# Fitting an antibody to an FMN-binding domain

How can an antibody hold a surface where charged lysines and arginines lie among prolines, tyrosines and small polar groups? Covering nonpolar atoms is generally favorable, but burying a charge or hydroxyl costs it contact with water. This site, on an FMN-binding domain-containing protein from Bacteroidales, spreads that mixture across loops and helices.

Target sequence: MKIRNLLLTAAAVTTAAVAMTSGGSADDVMTRSADGTYVVNTTTLAPTVKGYAGATPLKIHIKNDRVVKIEALPNRESHNLFLRAEKGLFGKWTGKHVGEASKQKVDAVSGATYSSNAIKENVKRGLSYYRKHKK

Starting antibody Fv: VH: EVQLVQSGAEVKKPGASVKVSCKASGYNFTTSQMHWVRQAPGQGLEWIGGIDPLLDTTKYRRKFQGRVTMTADTSTSTVYMELSSLRSEDTAVYYCTRVTVRGLDPSLEYWGQGTLVTVSS VL: DVQVTQSPSSLSASVGDRVTITCRSSQSSGGGNGDPPPSWYLHKPGKAPQLLIYGASNRASGVPDRFSGSGSGTDFTLTISSLQPEDFATYYCLQIGYNSATFGQGTKVEIK

Modelled complex:
Amino acid sequence: MKIRNLLLTAAAVTTAAVAMTSGGSADDVMTRSADGTYVVNTTTLAPTVKGYAGATPLKIHIKNDRVVKIEALPNRESHNLFLRAEKGLFGKWTGKHVGEASKQKVDAVSGATYSSNAIKENVKRGLSYYRKHKK
Amino acid sequence: EVQLVQSGAEVKKPGASVKVSCKASGYNFTTSQMHWVRQAPGQGLEWIGGIDPLLDTTKYRRKFQGRVTMTADTSTSTVYMELSSLRSEDTAVYYCTRVTVRGLDPSLEYWGQGTLVTVSS
Amino acid sequence: DVQVTQSPSSLSASVGDRVTITCRSSQSSGGGNGDPPPSWYLHKPGKAPQLLIYGASNRASGVPDRFSGSGSGTDFTLTISSLQPEDFATYYCLQIGYNSATFGQGTKVEIK
């Protein structure tokens, strides 16, 4: 993934056409692209939050204070169970203003409770980070 | 570079309290949990607890529950650990340590220099 | 609370020896309500602990390739393939969980 942002106070040095990468370091938690989209990587925000087999880190894309996309990063969950949780949950926040999304009550997907709870906590922490650090 | 700088050594009497500080620099303070670990003379490493400065939440090892309080001050990027009702067996070097995640795996990668707390009559 | 037991508690070895330290957790890692795989630390008197291995098998930056980790489930191993004089230290495994973290009791490695 190649995304670079130029409006953060971090050492972002790229123009609007460039993608950025993330490896889970503190420097990579939140980036902003030239079109104003923030991407929050929850990897370091939820280090002990786990699904069935481990962490479920996400990238949360936010534009104009609205969640526009939630993207799963690699995890160790059962593919079938995680896909079920992904399909049942990501749409609950997508399209919503971050204030509304932060307060949203979202039920776990039946048969995928561990993955669902991990996803919900990652979203909560990612939106909290965005709201505290956006500029 | 990431640095964790702890407050200096303390000498306390039994029954007193001690508050150790850990000032973080070189990273965004709210991105990582901060944990506390101690080592008493002749003993192994012992986890005390941790604080999440993003959510301002804490978790403590059961044996310290009720005697330990951890707080974070985001304006100064500093965590504090206060241990009360001190006993001689609380004599130890106390470390703060930053949790990092590589891939999916957390670890205690960065450590403060340690703070010696001596509890003597 | 998760219990973590290291074996042996101490050992003596010569420079060049292969050293094996084991870590057993009361709860499985990396599957079925499991916590993350353990990490391994080196600790010398007067110094802060140093991370050696994370995620059971990945060397931290700057750690020599004579150190390796392996294992799954409840059983994990740190191996030093050819012991060097600077490897005299106490070694710890750590299981980080949701509500707590637990160090093993430590393994003191003494050079003969």

All structures and outcomes here come from computation, and none is measured. Numbering is sequential along each chain. Binder residues carry VH or VL, and all others belong to the target. Each design is compared with the parent, the best design so far.

## VH L54F/VH D105N/VL D35T

In what direction, if any, would these three changes move binding? Sharply downward, by prediction.

In the parent, VH Leu54 rests against Arg125, Ser128, Tyr129 and Lys132, while VH Asp105 and VL Asp35 form salt bridges with Arg76 and Lys50, respectively. The variant cannot be placed reliably on the target. The bulkier ring or the missing negative charges could be responsible, but their effects cannot be separated.

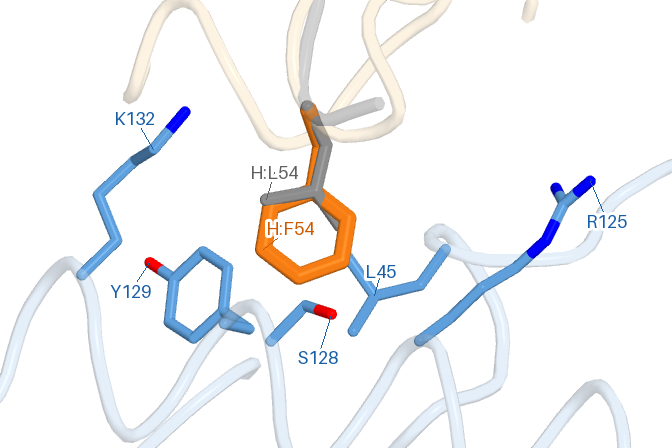
VH L54F, with the old side chain gray, the new one orange, and target residues including Arg125 and Tyr129 blue. Only one of the repeated predictions is pictured each time, with dashes for its possible hydrogen bonds; the discussion ignores those that don't recur across predictions.

## VH N28T

Could VH N28T cost the binder some of its grip? Yes, the predicted grip loosens greatly.

VH Asn28, in CDR-H1, hydrogen-bonds to Tyr129, and with threonine no dependable binding arrangement emerges. Threonine is also polar, but its shorter, branched side chain may not reach the same partner.

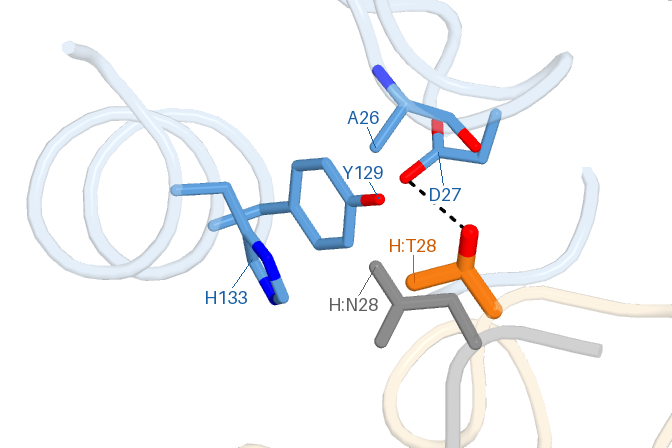
VH N28T beside target Asp27, Tyr129 and His133.

## VL N33Q

If you tried VL N33Q, what would you anticipate? A decline in predicted binding.

VL Asn33, in CDR-L1, hydrogen-bonds through its backbone to Lys50. Glutamine keeps that bond and adds both packing and a hydrogen bond with Tyr52. These contacts do not explain the decline.

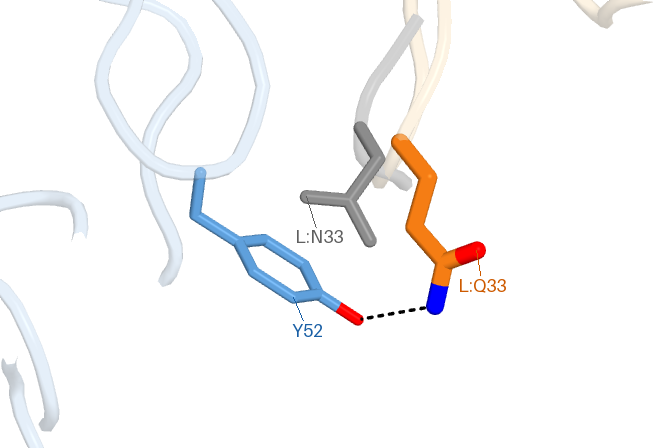
VL N33Q beside target Tyr52.

## VL D35G/P37D/A101F

How does VL D35G/P37D/A101F compare with the parent in affinity? It is predicted to outperform the parent, and all three changes carry forward.

Glycine at VL 35 gives up the Lys50 salt bridge and only grazes Ala53. VL Pro37 brushes Arg76, whereas its aspartate replacement has no stable partner. In CDR-L3, VL Phe101 reaches Thr48, where alanine makes no lasting contact, and VH Gln33 gains a hydrogen bond to the same threonine. Better coverage of Thr48 may outweigh the lost bridge, although no single change can be credited.

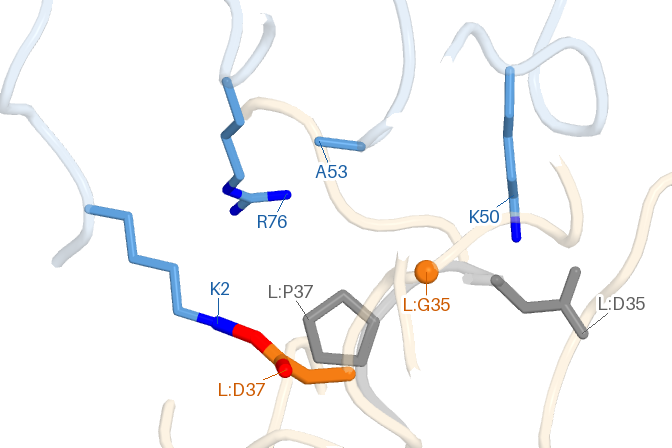
VL D35G/P37D with target Lys50, Ala53 and Arg76.

## VL F101D

Is VL F101D affinity-enhancing, affinity-reducing or neutral? Strongly affinity-reducing, as computed.

The ring lying against Thr48 gives way to a short carboxylate, and the modelled complex becomes uncertain. Lost packing and the cost of burying a charge are both plausible causes, so this does not show how much phenylalanine offers over alanine.

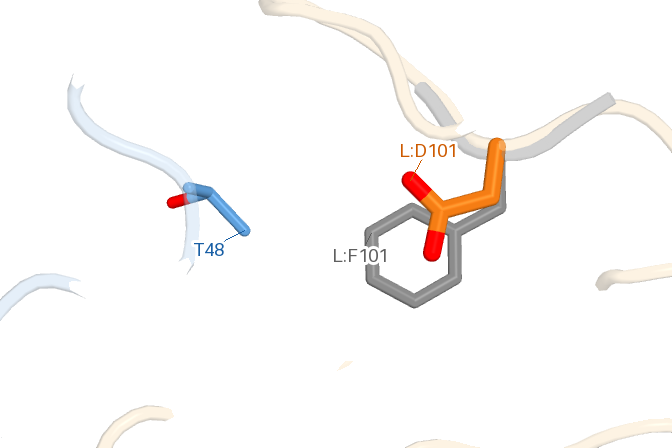
VL F101D next to target Thr48.

## VH V101W

Which way, if at all, would VH V101W shift binding? The prediction is far downward.

VH Val101, in CDR-H3, fits against Thr43 and Pro47. The tryptophan variant finds no trustworthy placement, which suggests that there is too little room for an indole against this loop.

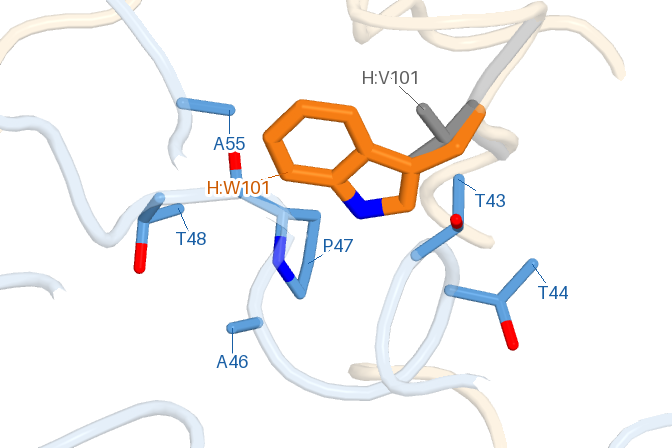
VH V101W near target Thr43, Thr44 and Pro47.

## VH P106M

Might VH P106M loosen the binder's hold? Yes, the modelled hold is much weaker.

In the parent, VH Pro106 lies against Pro47, but the methionine variant's contacts cannot be assigned with confidence. Proline restricts its own backbone, so replacing it may disturb the shape of CDR-H3 as well as the local fit.

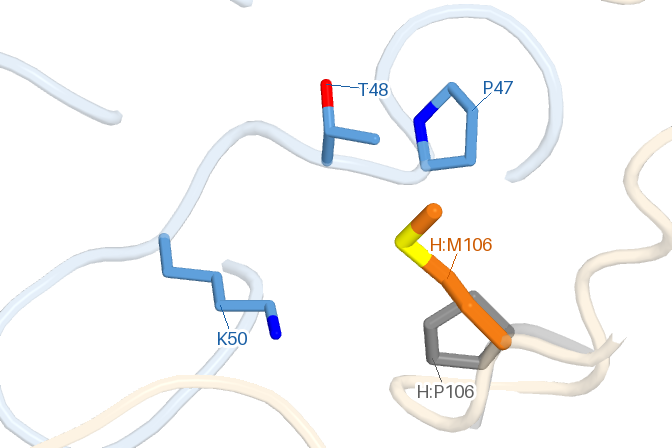
VH P106M with target Pro47, Thr48 and Lys50.

## VH T31S

What outcome would you expect from VH T31S? A large predicted improvement, and this design becomes the parent.

VH Thr31 contacts Val29 and Tyr129. Serine instead makes a backbone hydrogen bond to Thr44, while the bond between VH Gln33 and Thr48 disappears. Dropping a methyl group may let CDR-H1 settle more comfortably, though this exchange of contacts hardly accounts for the size of the gain.

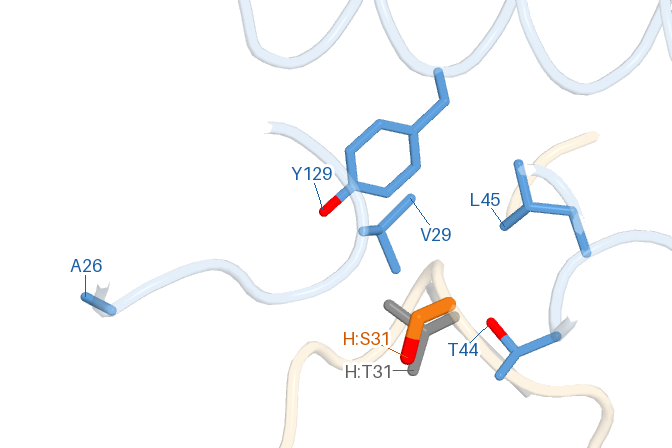
VH T31S among target Val29, Thr44 and Tyr129.

## VH L54I

How does the affinity of VH L54I compare with the parent's? It is computed to fall far short.

VH Leu54, in CDR-H2, nestles among Leu45, Arg125, Ser128 and Tyr129. Isoleucine retains Leu45, Tyr129 and the backbone bond to Lys132, but loses Arg125 and Ser128. Elsewhere, VH Val101 leaves Thr44 and VL Ile96 gains a backbone bond to Lys50. Leucine and isoleucine are isomers, so shape probably matters: branching nearer the backbone seems to fill this spot less well.

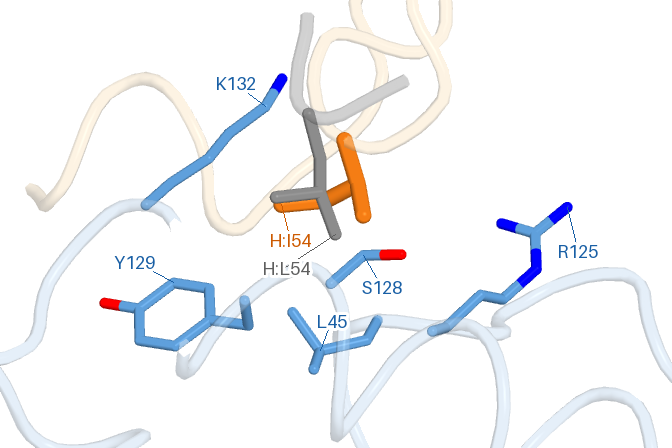
VH L54I with target Leu45, Arg125, Ser128 and Tyr129.

## VH P53L

Does VH P53L weaken or strengthen the association? It strengthens the predicted association and is kept.

VH Pro53 scarcely meets Lys132, whereas leucine hydrogen-bonds to it through the backbone, and VH Asp56 gains a salt bridge to the same lysine. VH Ser31 trades its Thr44 bond for packing against Tyr129, VH Gln33 trades Pro47 packing for a Thr48 hydrogen bond, and VH Val101 loses touch with Thr44. The benefit may come from freeing the CDR-H2 backbone, since the leucine side chain shows no packing against the target.

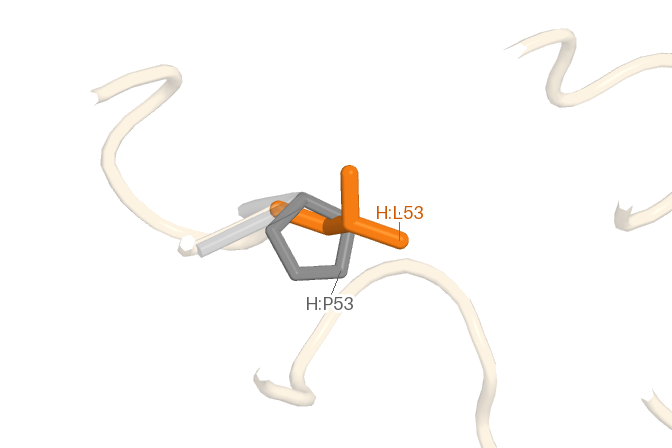
Close-up of VH P53L.

## VH L54E

Would you class VH L54E as enhancing, reducing or preserving affinity? It greatly reduces predicted affinity.

Glutamate keeps the Tyr129 packing and the backbone bond to Lys132. It adds hydrogen bonds to Ser128 and the Tyr129 backbone, plus a salt bridge to Lys132, and VH Gln33 regains Pro47. However, leucine's packing with Leu45 and Arg125 is gone, and VH Asp56 loses its own Lys132 bridge. The new polar contacts apparently cannot repay the lost packing and the cost of taking a carboxylate out of water.

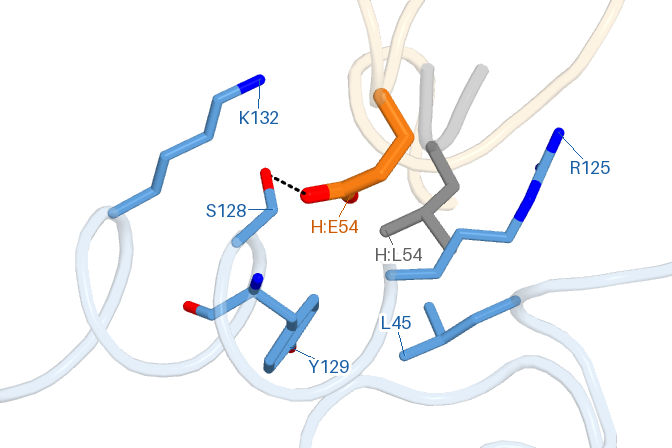
VH L54E amid target Leu45, Ser128, Tyr129 and Lys132.

## VL G30F

Is the association stronger or weaker with VL G30F? Neither: it is predicted to be about the same, and the parent stays.

VL Gly30 only skims Tyr52, while phenylalanine lies against Tyr52 and Ala53 and the binder shifts position. That adjustment, or the loss of glycine's flexibility, may offset the added packing.

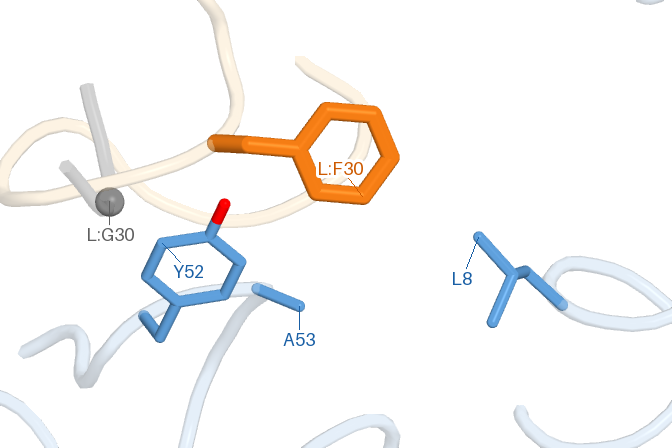
VL G30F near target Tyr52 and Ala53.

## VH L54Q/VH L55Q/VL G31S

In what direction would this combination move binding? Steeply downward, according to the prediction.

In the parent, VH Leu54 sits between Leu45 and the target helix, VH Leu55 covers Lys124 and Arg125, and VL Gly31 lightly touches Tyr52. The variant yields no reliable complex. Polar amides probably substitute poorly for the leucines, consistent with VH L54E, but the VL change may also contribute.

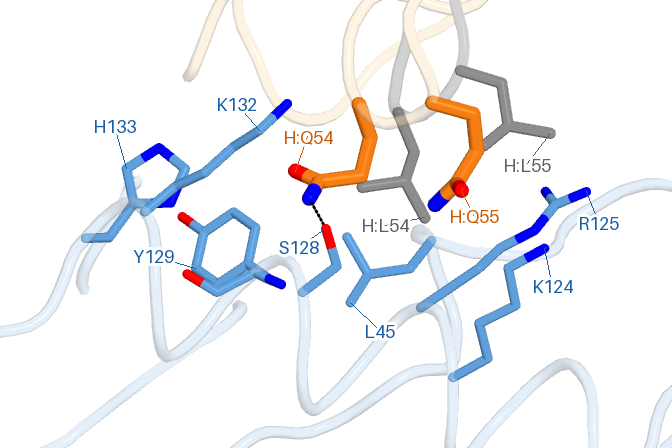
VH L54Q/L55Q with target Leu45, Lys124, Arg125 and Tyr129.

## VH V101G/VH L104G/VL G30Y

Could these changes cost the binder some grip? Yes, its grip is expected to loosen.

VH Val101 covers Pro47, and VH Leu104 spans Ala55, Pro57, Asn75 and Arg76. The glycines leave only glancing contacts, and the binder shifts. VL Tyr30 meets Tyr52 and Ala53, much as phenylalanine does to little effect, so lost packing and added flexibility in CDR-H3 are the likelier causes.

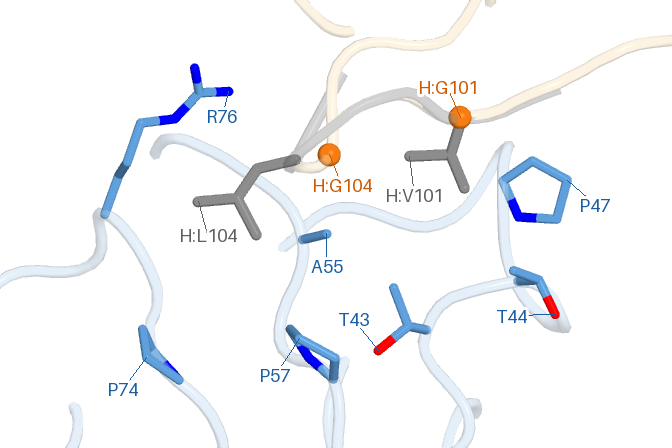
VH V101G/L104G with target Pro47, Ala55, Pro57 and Arg76.

## VH N28V/D52F/V99I

What would you anticipate from VH N28V/D52F/V99I? A large decline in computed binding.

Valine at VH 28 loses the Tyr129 hydrogen bond and just grazes Ser25. Phenylalanine at VH 52 exchanges the Arg125 salt bridge for contact with Leu45, and isoleucine at VH 99 leaves Pro47 and hardly reaches Thr48. The binder moves, gaining contacts that include a bridge from VL Asp37 to Lys50, but losing those of VH Ser31 with Tyr129, VH Gln33 with Thr48 and VH Leu53 with Lys132. The missing polar partners may matter most, though no change is isolated.

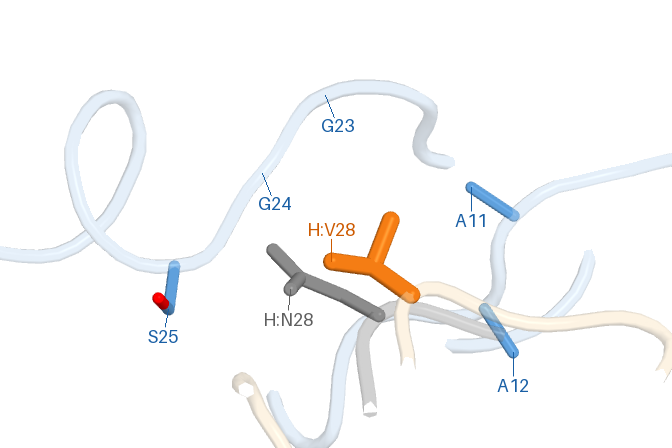
VH N28V near target Gly23, Gly24 and Ser25.

## What the target wants from a binder

The best design overall combines VH T31S/P53L with VL D35G/P37D/A101F. Its interface is modelled with confidence, and it is predicted to bind far better than the start.

Final sequence: VH: EVQLVQSGAEVKKPGASVKVSCKASGYNFTSSQMHWVRQAPGQGLEWIGGIDLLLDTTKYRRKFQGRVTMTADTSTSTVYMELSSLRSEDTAVYYCTRVTVRGLDPSLEYWGQGTLVTVSS VL: DVQVTQSPSSLSASVGDRVTITCRSSQSSGGGNGGPDPSWYLHKPGKAPQLLIYGASNRASGVPDRFSGSGSGTDFTLTISSLQPEDFATYYCLQIGYNSFTFGQGTKVEIK

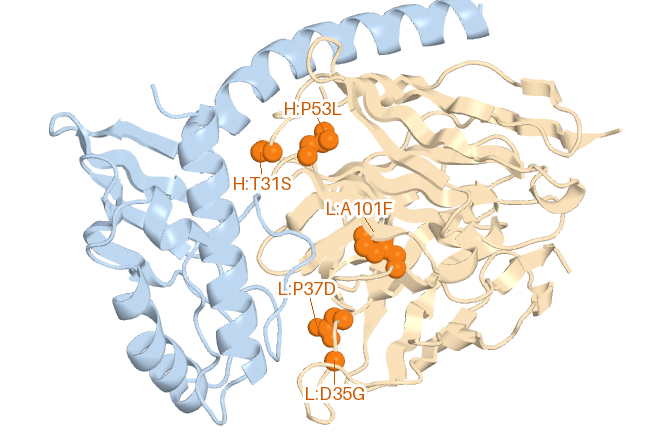
The final complex, with the target pale blue, the binder pale orange and side chains that differ from the start as orange spheres.

Against the target helix, the predictions favor leucine at VH 54, with another at VH 55 supported less directly. Polar partners surround them: VH Asp52 for Arg125, VH Asp56 for Lys132 and VH Asn28 for Tyr129. Serine is preferred to threonine at VH 31, and leucine to proline at VH 53.

Against the target loops, they favor compact valines at VH 99 and 101 over Pro47, VH Leu104 and VH Asp105 at Arg76, and proline at VH 106. Aromatic VL Phe101 covers Thr48, while VL Tyr98 meets Val49 and Glu121. Of these, only VH 101, VH 106 and VL 101 are tested singly.

The predictions argue against isoleucine or polar side chains at VH 54, a bulky ring at VH 101, an acid at VL 101 and stripping CDR-H3 of its nonpolar side chains. Extra contact with Tyr52 brings no predicted gain, so fit appears to matter more than simply adding contacts.